The target is a SUF system NifU family Fe-S cluster assembly protein from Chloroflexota, or possibly one domain of it: MSDRPGSNREAQYGVVFDDLYRDLILDHYRNPRNKGGLEDAGVVVEGFNPSCGDEISVALRLDTPNGGGSVPEDARVQQIRFGGQGCSISQSSASMLTEETAGRPIADVRALSRAVQRMLTDDGFDLDSADVGDLEALSGVARFPVRIKCALLAWKVLDEAIKVVAGPDPAGGEADEEIQTRVTSA

The starting design is a minibinder of 63 residues: SEEEEEIEEEIELIEEFLRRLGLLDNGELFLVDDGVYIFIDSDGIVYRVIVDDDDVFLINKVQ

A model of the two together, with the target as the first chain:
Amino acid sequence: MSDRPGSNREAQYGVVFDDLYRDLILDHYRNPRNKGGLEDAGVVVEGFNPSCGDEISVALRLDTPNGGGSVPEDARVQQIRFGGQGCSISQSSASMLTEETAGRPIADVRALSRAVQRMLTDDGFDLDSADVGDLEALSGVARFPVRIKCALLAWKVLDEAIKVVAGPDPAGGEADEEIQTRVTSA
Amino acid sequence: SEEEEEIEEEIELIEEFLRRLGLLDNGELFLVDDGVYIFIDSDGIVYRVIVDDDDVFLINKVQ
Repeated sequence: MSDRPGSNREAQYGVVFDDLYRDLILDHYRNPRNKGGLEDAGVVVEGFNPSCGDEISVALRLDTPNGGGSVPEDARVQQIRFGGQGCSISQSSASMLTEETAGRPIADVRALSRAVQRMLTDDGFDLDSADVGDLEALSGVARFPVRIKCALLAWKVLDEAIKVVAGPDPAGGEADEEIQTRVTSA
Repeated sequence: SEEEEEIEEEIELIEEFLRRLGLLDNGELFLVDDGVYIFIDSDGIVYRVIVDDDDVFLINKVQ
């Protein structure tokens, strides 16, 4: 009976695990899902991170008419696409975002966004406490503070897009916004 | 003042992004709240612009 080298197997298993995460990131970078424009989008949000120059856009449409007052609690992201340019981390994060959110109810999309952002920013976040799917491949980015913003950008863009089409997150607070205008022209 | 300097810095970030998108030409930018702006381009298209932690978000509700 062949002997299983315990320490070699654990090192091999750990290397395979890291390789799978890296392969997922590279796959999404080289073969992005849902990249491009969206005709009949309900909203387009473009985000810019000046620290690294990443640019991410998200365009989405709900499965309900967008101009009809309140959005049903069970409304779904009917179609979602991303665009822009940037490092492999920002692009793969955006690609995974569209894949994991397409067709999903808004409440599930918001919960996923919160989980991913906590995974990237919270010390001691328990990966087993939330199902983030393939987005777990981005968990190693938390070790590199400069790259955290790269991974987050798409999710912040998504949060803004969801606010536009569906209103503020019911799990959070909404403050009335009073407009005070100062005219500044470029 | 310190507030005016912060607003000027935010405007510079916004204008850099608008320039990258090709939208800056003859548009008008209005401050409407802390870190929140309205930008109206030369075609009259209205955008909401948010600056948060030095990131810039340009929002266009199409419908």

The site comprises an exposed target strand running from G42 to N49, the nearby P50 and E55, and a helical surface extending from K149 to V164. The binder pairs its fourth strand with the target strand through backbone hydrogen bonds. Its first helix lies over target E46, F48 and P50, while the loop preceding its fourth strand approaches target K149 and K156. All structures and binding changes described here are computed predictions, not measurements. Each trial makes a substitution in the incumbent, the best design up to that point.

The first trial makes D55F in the binder loop, and the calculations indicate that it favors complex formation. The aspartate touches target N49 and forms salt bridges with K149 and K156. Phenylalanine gives up those bridges but packs against N49, L153 and both lysines, probably exploiting their hydrocarbon stems. Nearby, binder D54 acquires a salt bridge to K149, while binder F57 loses contact with target G47 and L153. The variant becomes the incumbent.

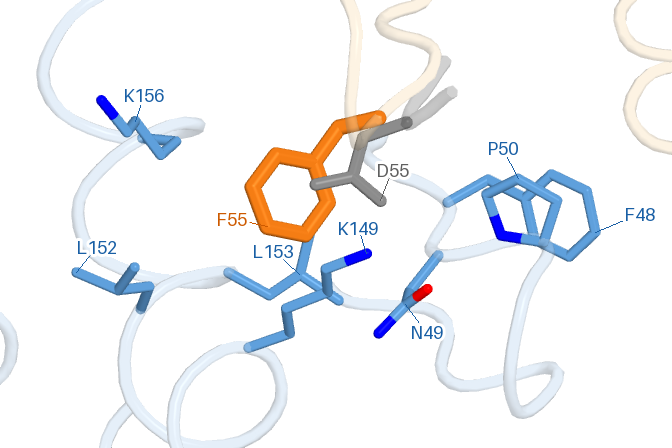
D55F among target N49, K149, L153 and K156, with the old side chain in gray, the new one in orange and target residues in blue. Only one of the repeated predictions is pictured each time, with dashes for its possible hydrogen bonds; a bond that most other predictions lack is treated as absent in the text.

Set against this incumbent, I38E in the binder's second strand is predicted to be worse. Neither residue makes a steady contact with the target, although binder V36 and R48 now reach target V183. The contacts do not explain the loss; a charge in place of a hydrophobic side chain may disturb the binder's own packing.

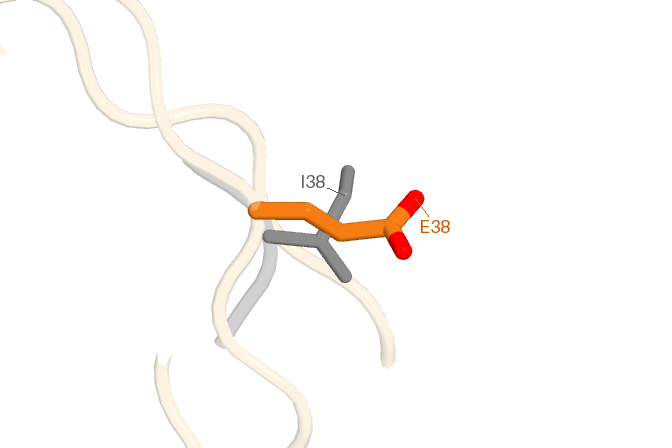
The binder substitution I38E, with no target residue near enough to be drawn.

The L31Y variant, altered in the first strand, is expected to associate about as readily as the incumbent. Leucine and tyrosine both lack any persistent contact with the target, which suggests that the larger ring is accommodated without adding to the interface. The binder keeps L31.

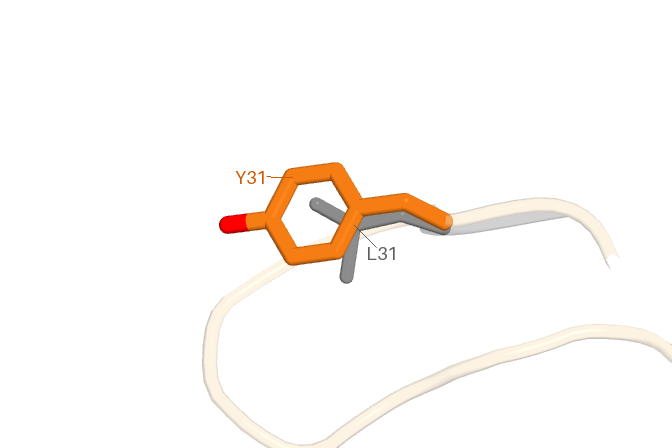
L31Y, with the previous binder superimposed on the new pose and no target residue within drawing range.

With L58Y in the fourth strand, predicted binding is weaker than that of the incumbent. Tyrosine preserves the leucine's backbone hydrogen bond and packing with target E46, but the pose shifts. Binder F17 parts from target E55, binder K61 from target V164, and binder V62 loses its backbone hydrogen bond to target G42. The bulkier ring apparently fits at the expense of contacts elsewhere.

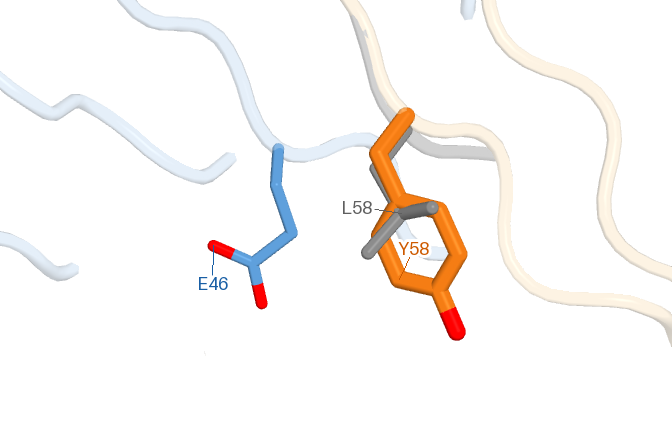
L58Y beside target E46.

For I50Y in the third strand, the calculations indicate less favorable complex formation. Isoleucine only grazes target E160, whereas tyrosine hydrogen bonds to it and packs against both E160 and I179; binder R48 also meets target V183. These gains leave the outcome unexplained, and show that a more extensive interface need not be a better one.

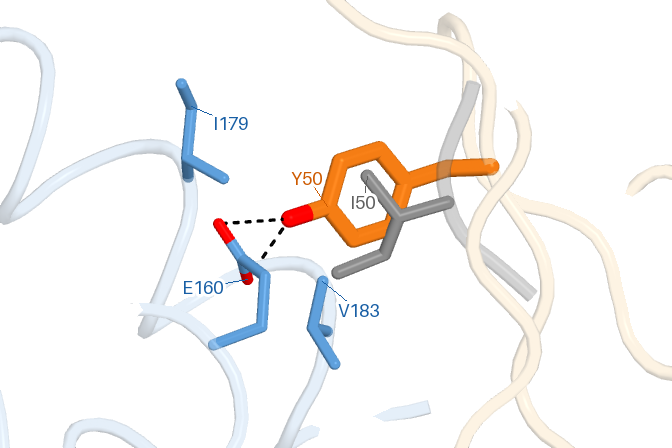
I50Y with target E160, I179 and V183.

F57H, in the fourth strand, is computed to be worse than the incumbent. Phenylalanine rests against target V45, K156, V157 and E160, and histidine retains all but V45. New contacts, from binder F55 to target F48 and L152 and from binder R48 to target V183, do not compensate. A polar ring is plausibly a poor match for this partly hydrophobic surface between strand and helix.

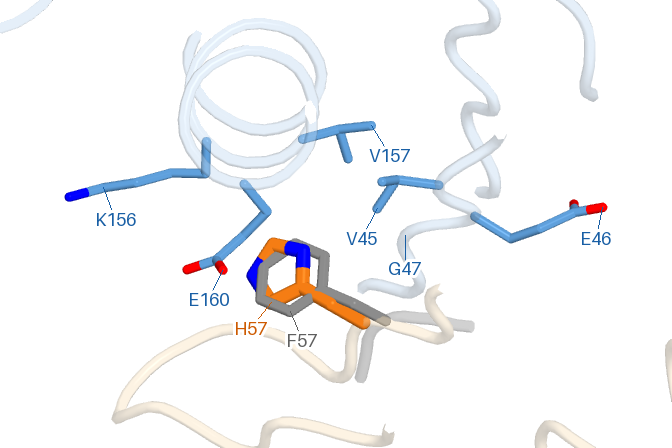
F57H among target V45, K156, V157 and E160.

The K61E variant, with a charge reversed at the end of the fourth strand, is predicted to associate less readily than the incumbent. Either side chain touches target V164, but with glutamate the neighboring binder V62 loses its backbone hydrogen bond to target G42. An added negative charge may be unwelcome near the target's acidic residues, loosening this end of the strand pairing.

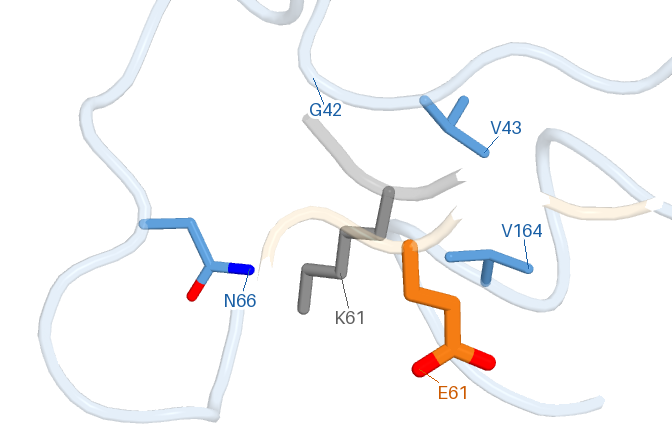
K61E near target G42, V43, N66 and V164.

When F17D is introduced into the first helix, modelled binding is weaker than that of the incumbent. The phenylalanine spreads across target E46, G47, F48 and E55, while aspartate reaches only F48, and binder F57 now touches G47. The likely cost is the loss of a broad nonpolar cover over the target strand, where glycine leaves room for a ring.

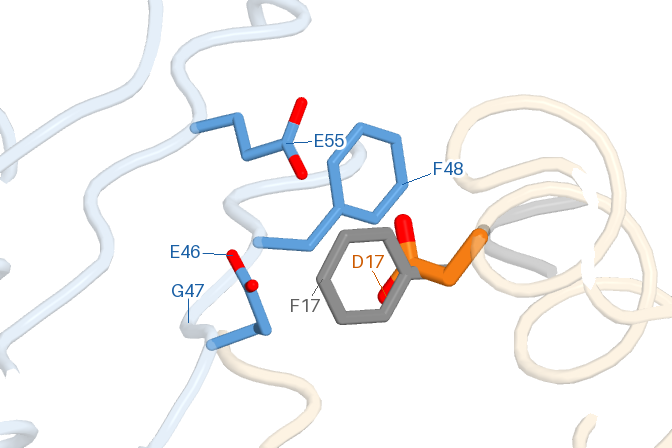
F17D facing target E46, G47, F48 and E55.

According to the calculations, R20E in the same helix strongly disfavors complex formation. Arginine lies against target F48 and E55, forms a salt bridge with E55 and donates a hydrogen bond to the backbone of G53. Glutamate keeps only the F48 packing and brings a like charge close to E55. Attraction turned into repulsion probably accounts for the large loss, which a new contact between binder V62 and target A41 does not offset.

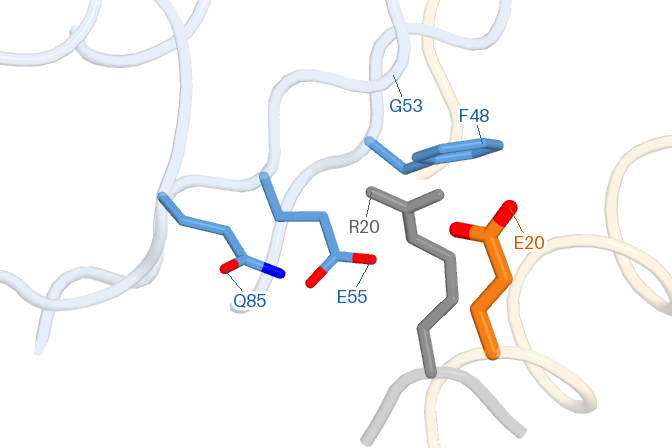
R20E with target F48, G53, E55 and Q85.

Relative to the incumbent, F17A is predicted to be far worse. Like aspartate at this helical position, alanine retains target F48 but relinquishes E46, G47 and E55. Binder F57 again picks up G47, and binder L58 no longer packs against E46. Since an uncharged replacement also fares badly, the missing ring seems a better explanation for both results than charge alone.

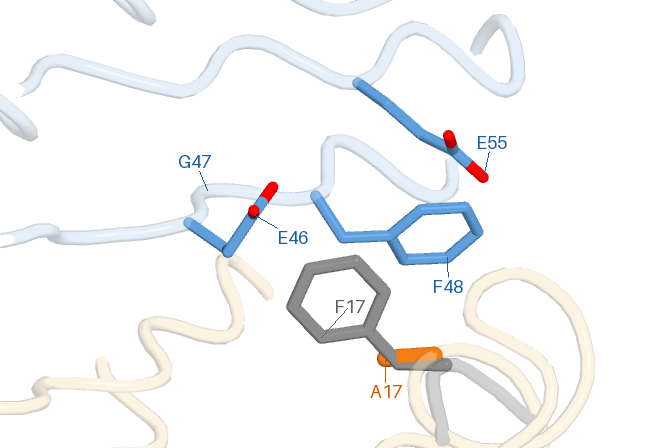
F17A opposite target E46, G47, F48 and E55.

The loop variant D54G is expected to associate roughly as readily as the incumbent. Aspartate packs against target K149 and forms a salt bridge with it, whereas glycine merely brushes target F48, P50 and K149. The bridge thus appears dispensable, as solvent-exposed ion pairs often are. With no gain from the change, D54 stays.

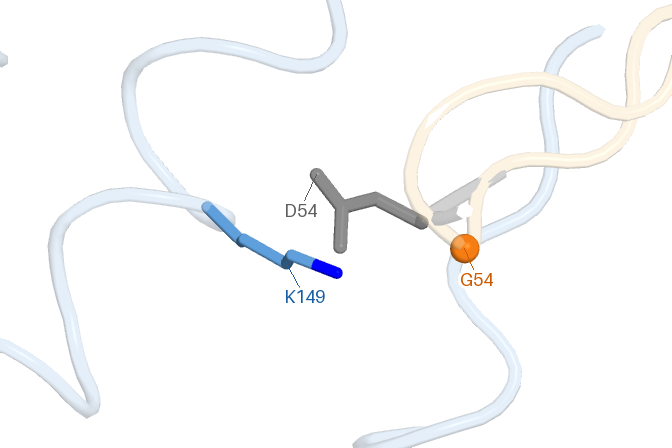
D54G beside target K149.

For I59F in the fourth strand, computed binding is weaker than that of the incumbent. Isoleucine contacts target V45, and phenylalanine extends further to E160, V164 and V183. However, binder K61 loses its contact with V164, and the backbone hydrogen bond between binder V62 and target G42 disappears. As with L58Y, added bulk seems to lift the end of the paired strand.

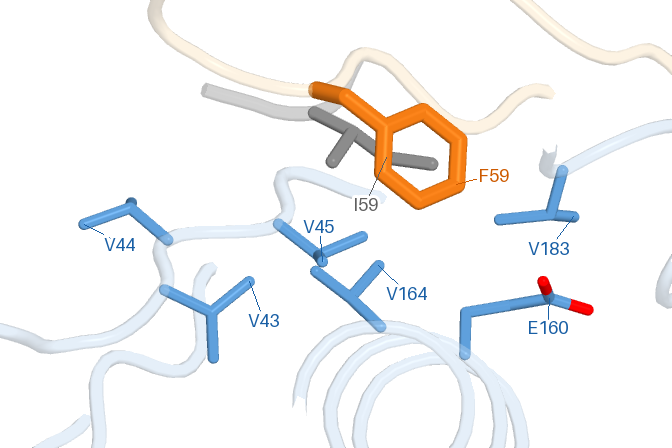
I59F among target V45, E160, V164 and V183.

The calculations indicate that F57M is approximately neutral toward complex formation. Methionine keeps target K156, V157 and E160 but not V45; meanwhile binder F55 gains target L152, and binder L58 ceases to pack against target E46. Histidine has the same direct partners as methionine yet fares worse, so hydrophobic character probably matters more here than aromaticity or the V45 contact. The incumbent retains F57.

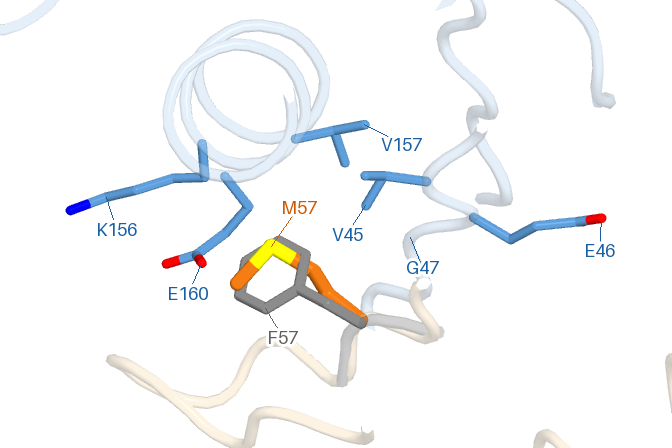
F57M with target V45, K156, V157 and E160.

Compared with the incumbent, the loop substitution F55I is predicted to be worse. Isoleucine still meets target L153 and K156 but lacks the phenylalanine's contacts with N49 and K149. The salt bridge from binder D54 to K149 and the packing of binder L58 on target E46 also vanish. Hydrophobicity alone appears insufficient, as the shorter, branched side chain does not span the patch.

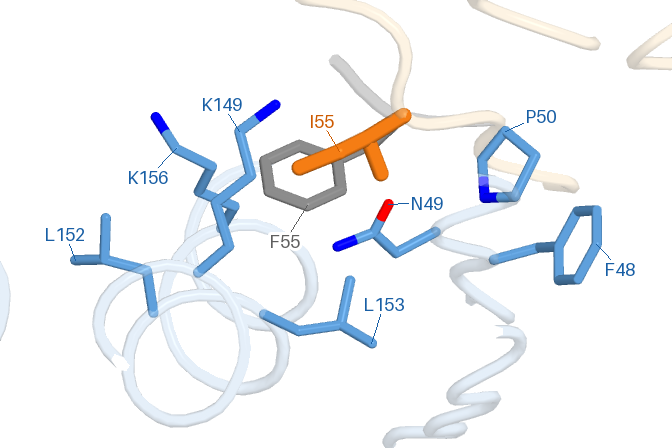
F55I among target N49, K149, L153 and K156.

The L13R variant, changed in the first helix, is modelled as associating less readily than the incumbent. Both side chains rest on target P50, so the contacts offer no explanation. One possibility is that leucine is simply a better partner for the nonpolar proline ring than a flexible, charged arginine.

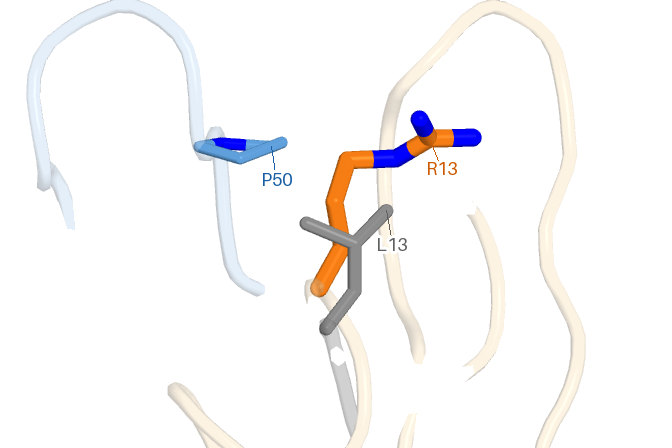
L13R next to target P50.

With N60R in the fourth strand, predicted binding is stronger than that of the incumbent. Asparagine and arginine make the same backbone hydrogen bond with target V44, and no new contact accounts for the gain. A positive charge on this very acidic binder may improve longer-range electrostatics with acidic target residues such as E46. N60R is carried forward alongside D55F in the new incumbent.

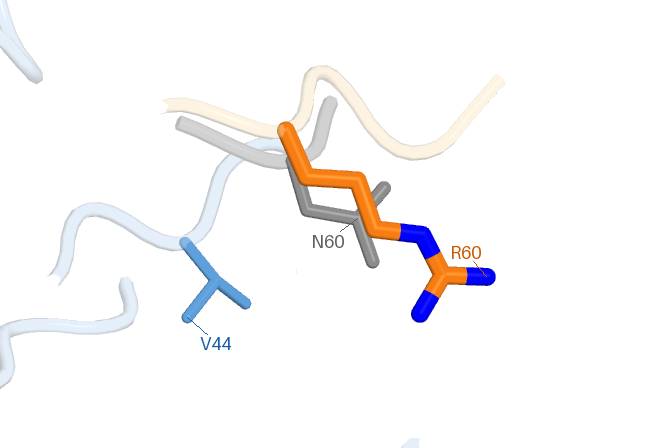
N60R alongside target V44.

For F17Y in the first helix, the calculations indicate much less favorable complex formation. Tyrosine keeps target F48 and E55 but loses E46 and G47, and the pose shifts. Binder R20, L21 and D54 lose their packing on target E55, E46 and K149, respectively, while binder D53, F57 and V62 gain contacts with target K149, G47 and V44. The added hydroxyl apparently cannot be accommodated where the unsubstituted ring lies. Together with the aspartate and alanine results, this suggests a position sensitive to both size and polarity.

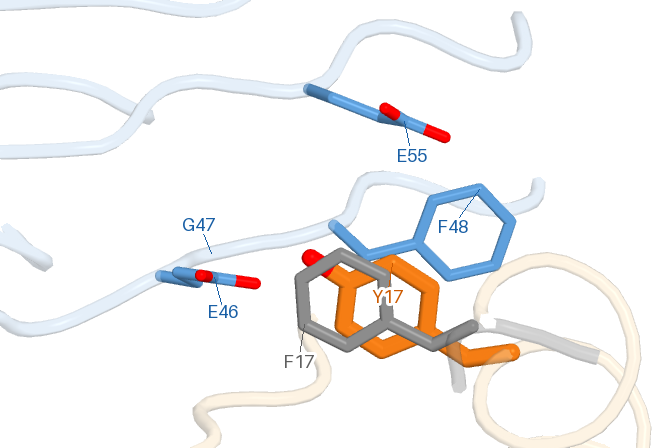
F17Y facing target E46, G47, F48 and E55.

The best design overall is D55F/N60R, which has a confidently modelled interface and is predicted to bind far better than the starting design: SEEEEEIEEEIELIEEFLRRLGLLDNGELFLVDDGVYIFIDSDGIVYRVIVDDDFVFLIRKVQ

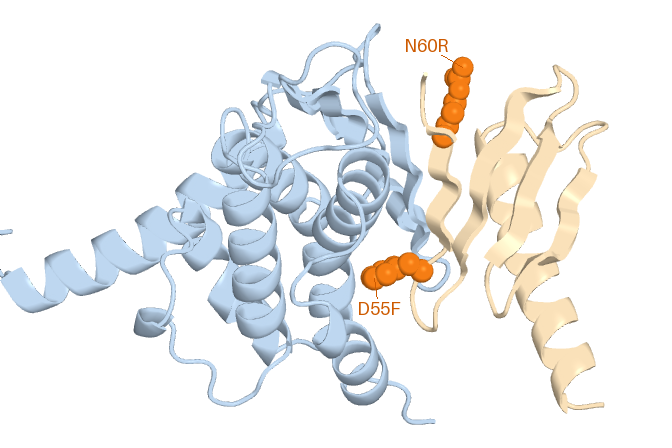
The whole final complex, with the target in pale blue, the binder in pale orange and the D55F/N60R side chains as orange spheres.

Against this target, the predictions favor a binder strand whose backbone pairs with target G42, V44, E46 and F48, supported by a helix lying across that strand. In the binder helix, they favor phenylalanine at position 17 over target G47, arginine at 20 against target E55, and leucine rather than arginine at 13. Toward the target's helical surface, binder position 55 does best with a large nonpolar ring, while 57 accepts either phenylalanine or methionine. Arginine is preferred to asparagine at binder position 60, and lysine to glutamate at 61, whereas positions 31 and 54 tolerate the substitutions tried.

The predictions disfavor acidic residues at binder positions 17, 20, 38 and 61, a small or hydroxylated side chain at 17, and a polar ring at 57. They also disfavor the aromatic replacements tried at 50, 58 and 59, even where these add contacts. Preserving the strand pairing all the way to target G42 appears to be worth more than reaching additional target surface.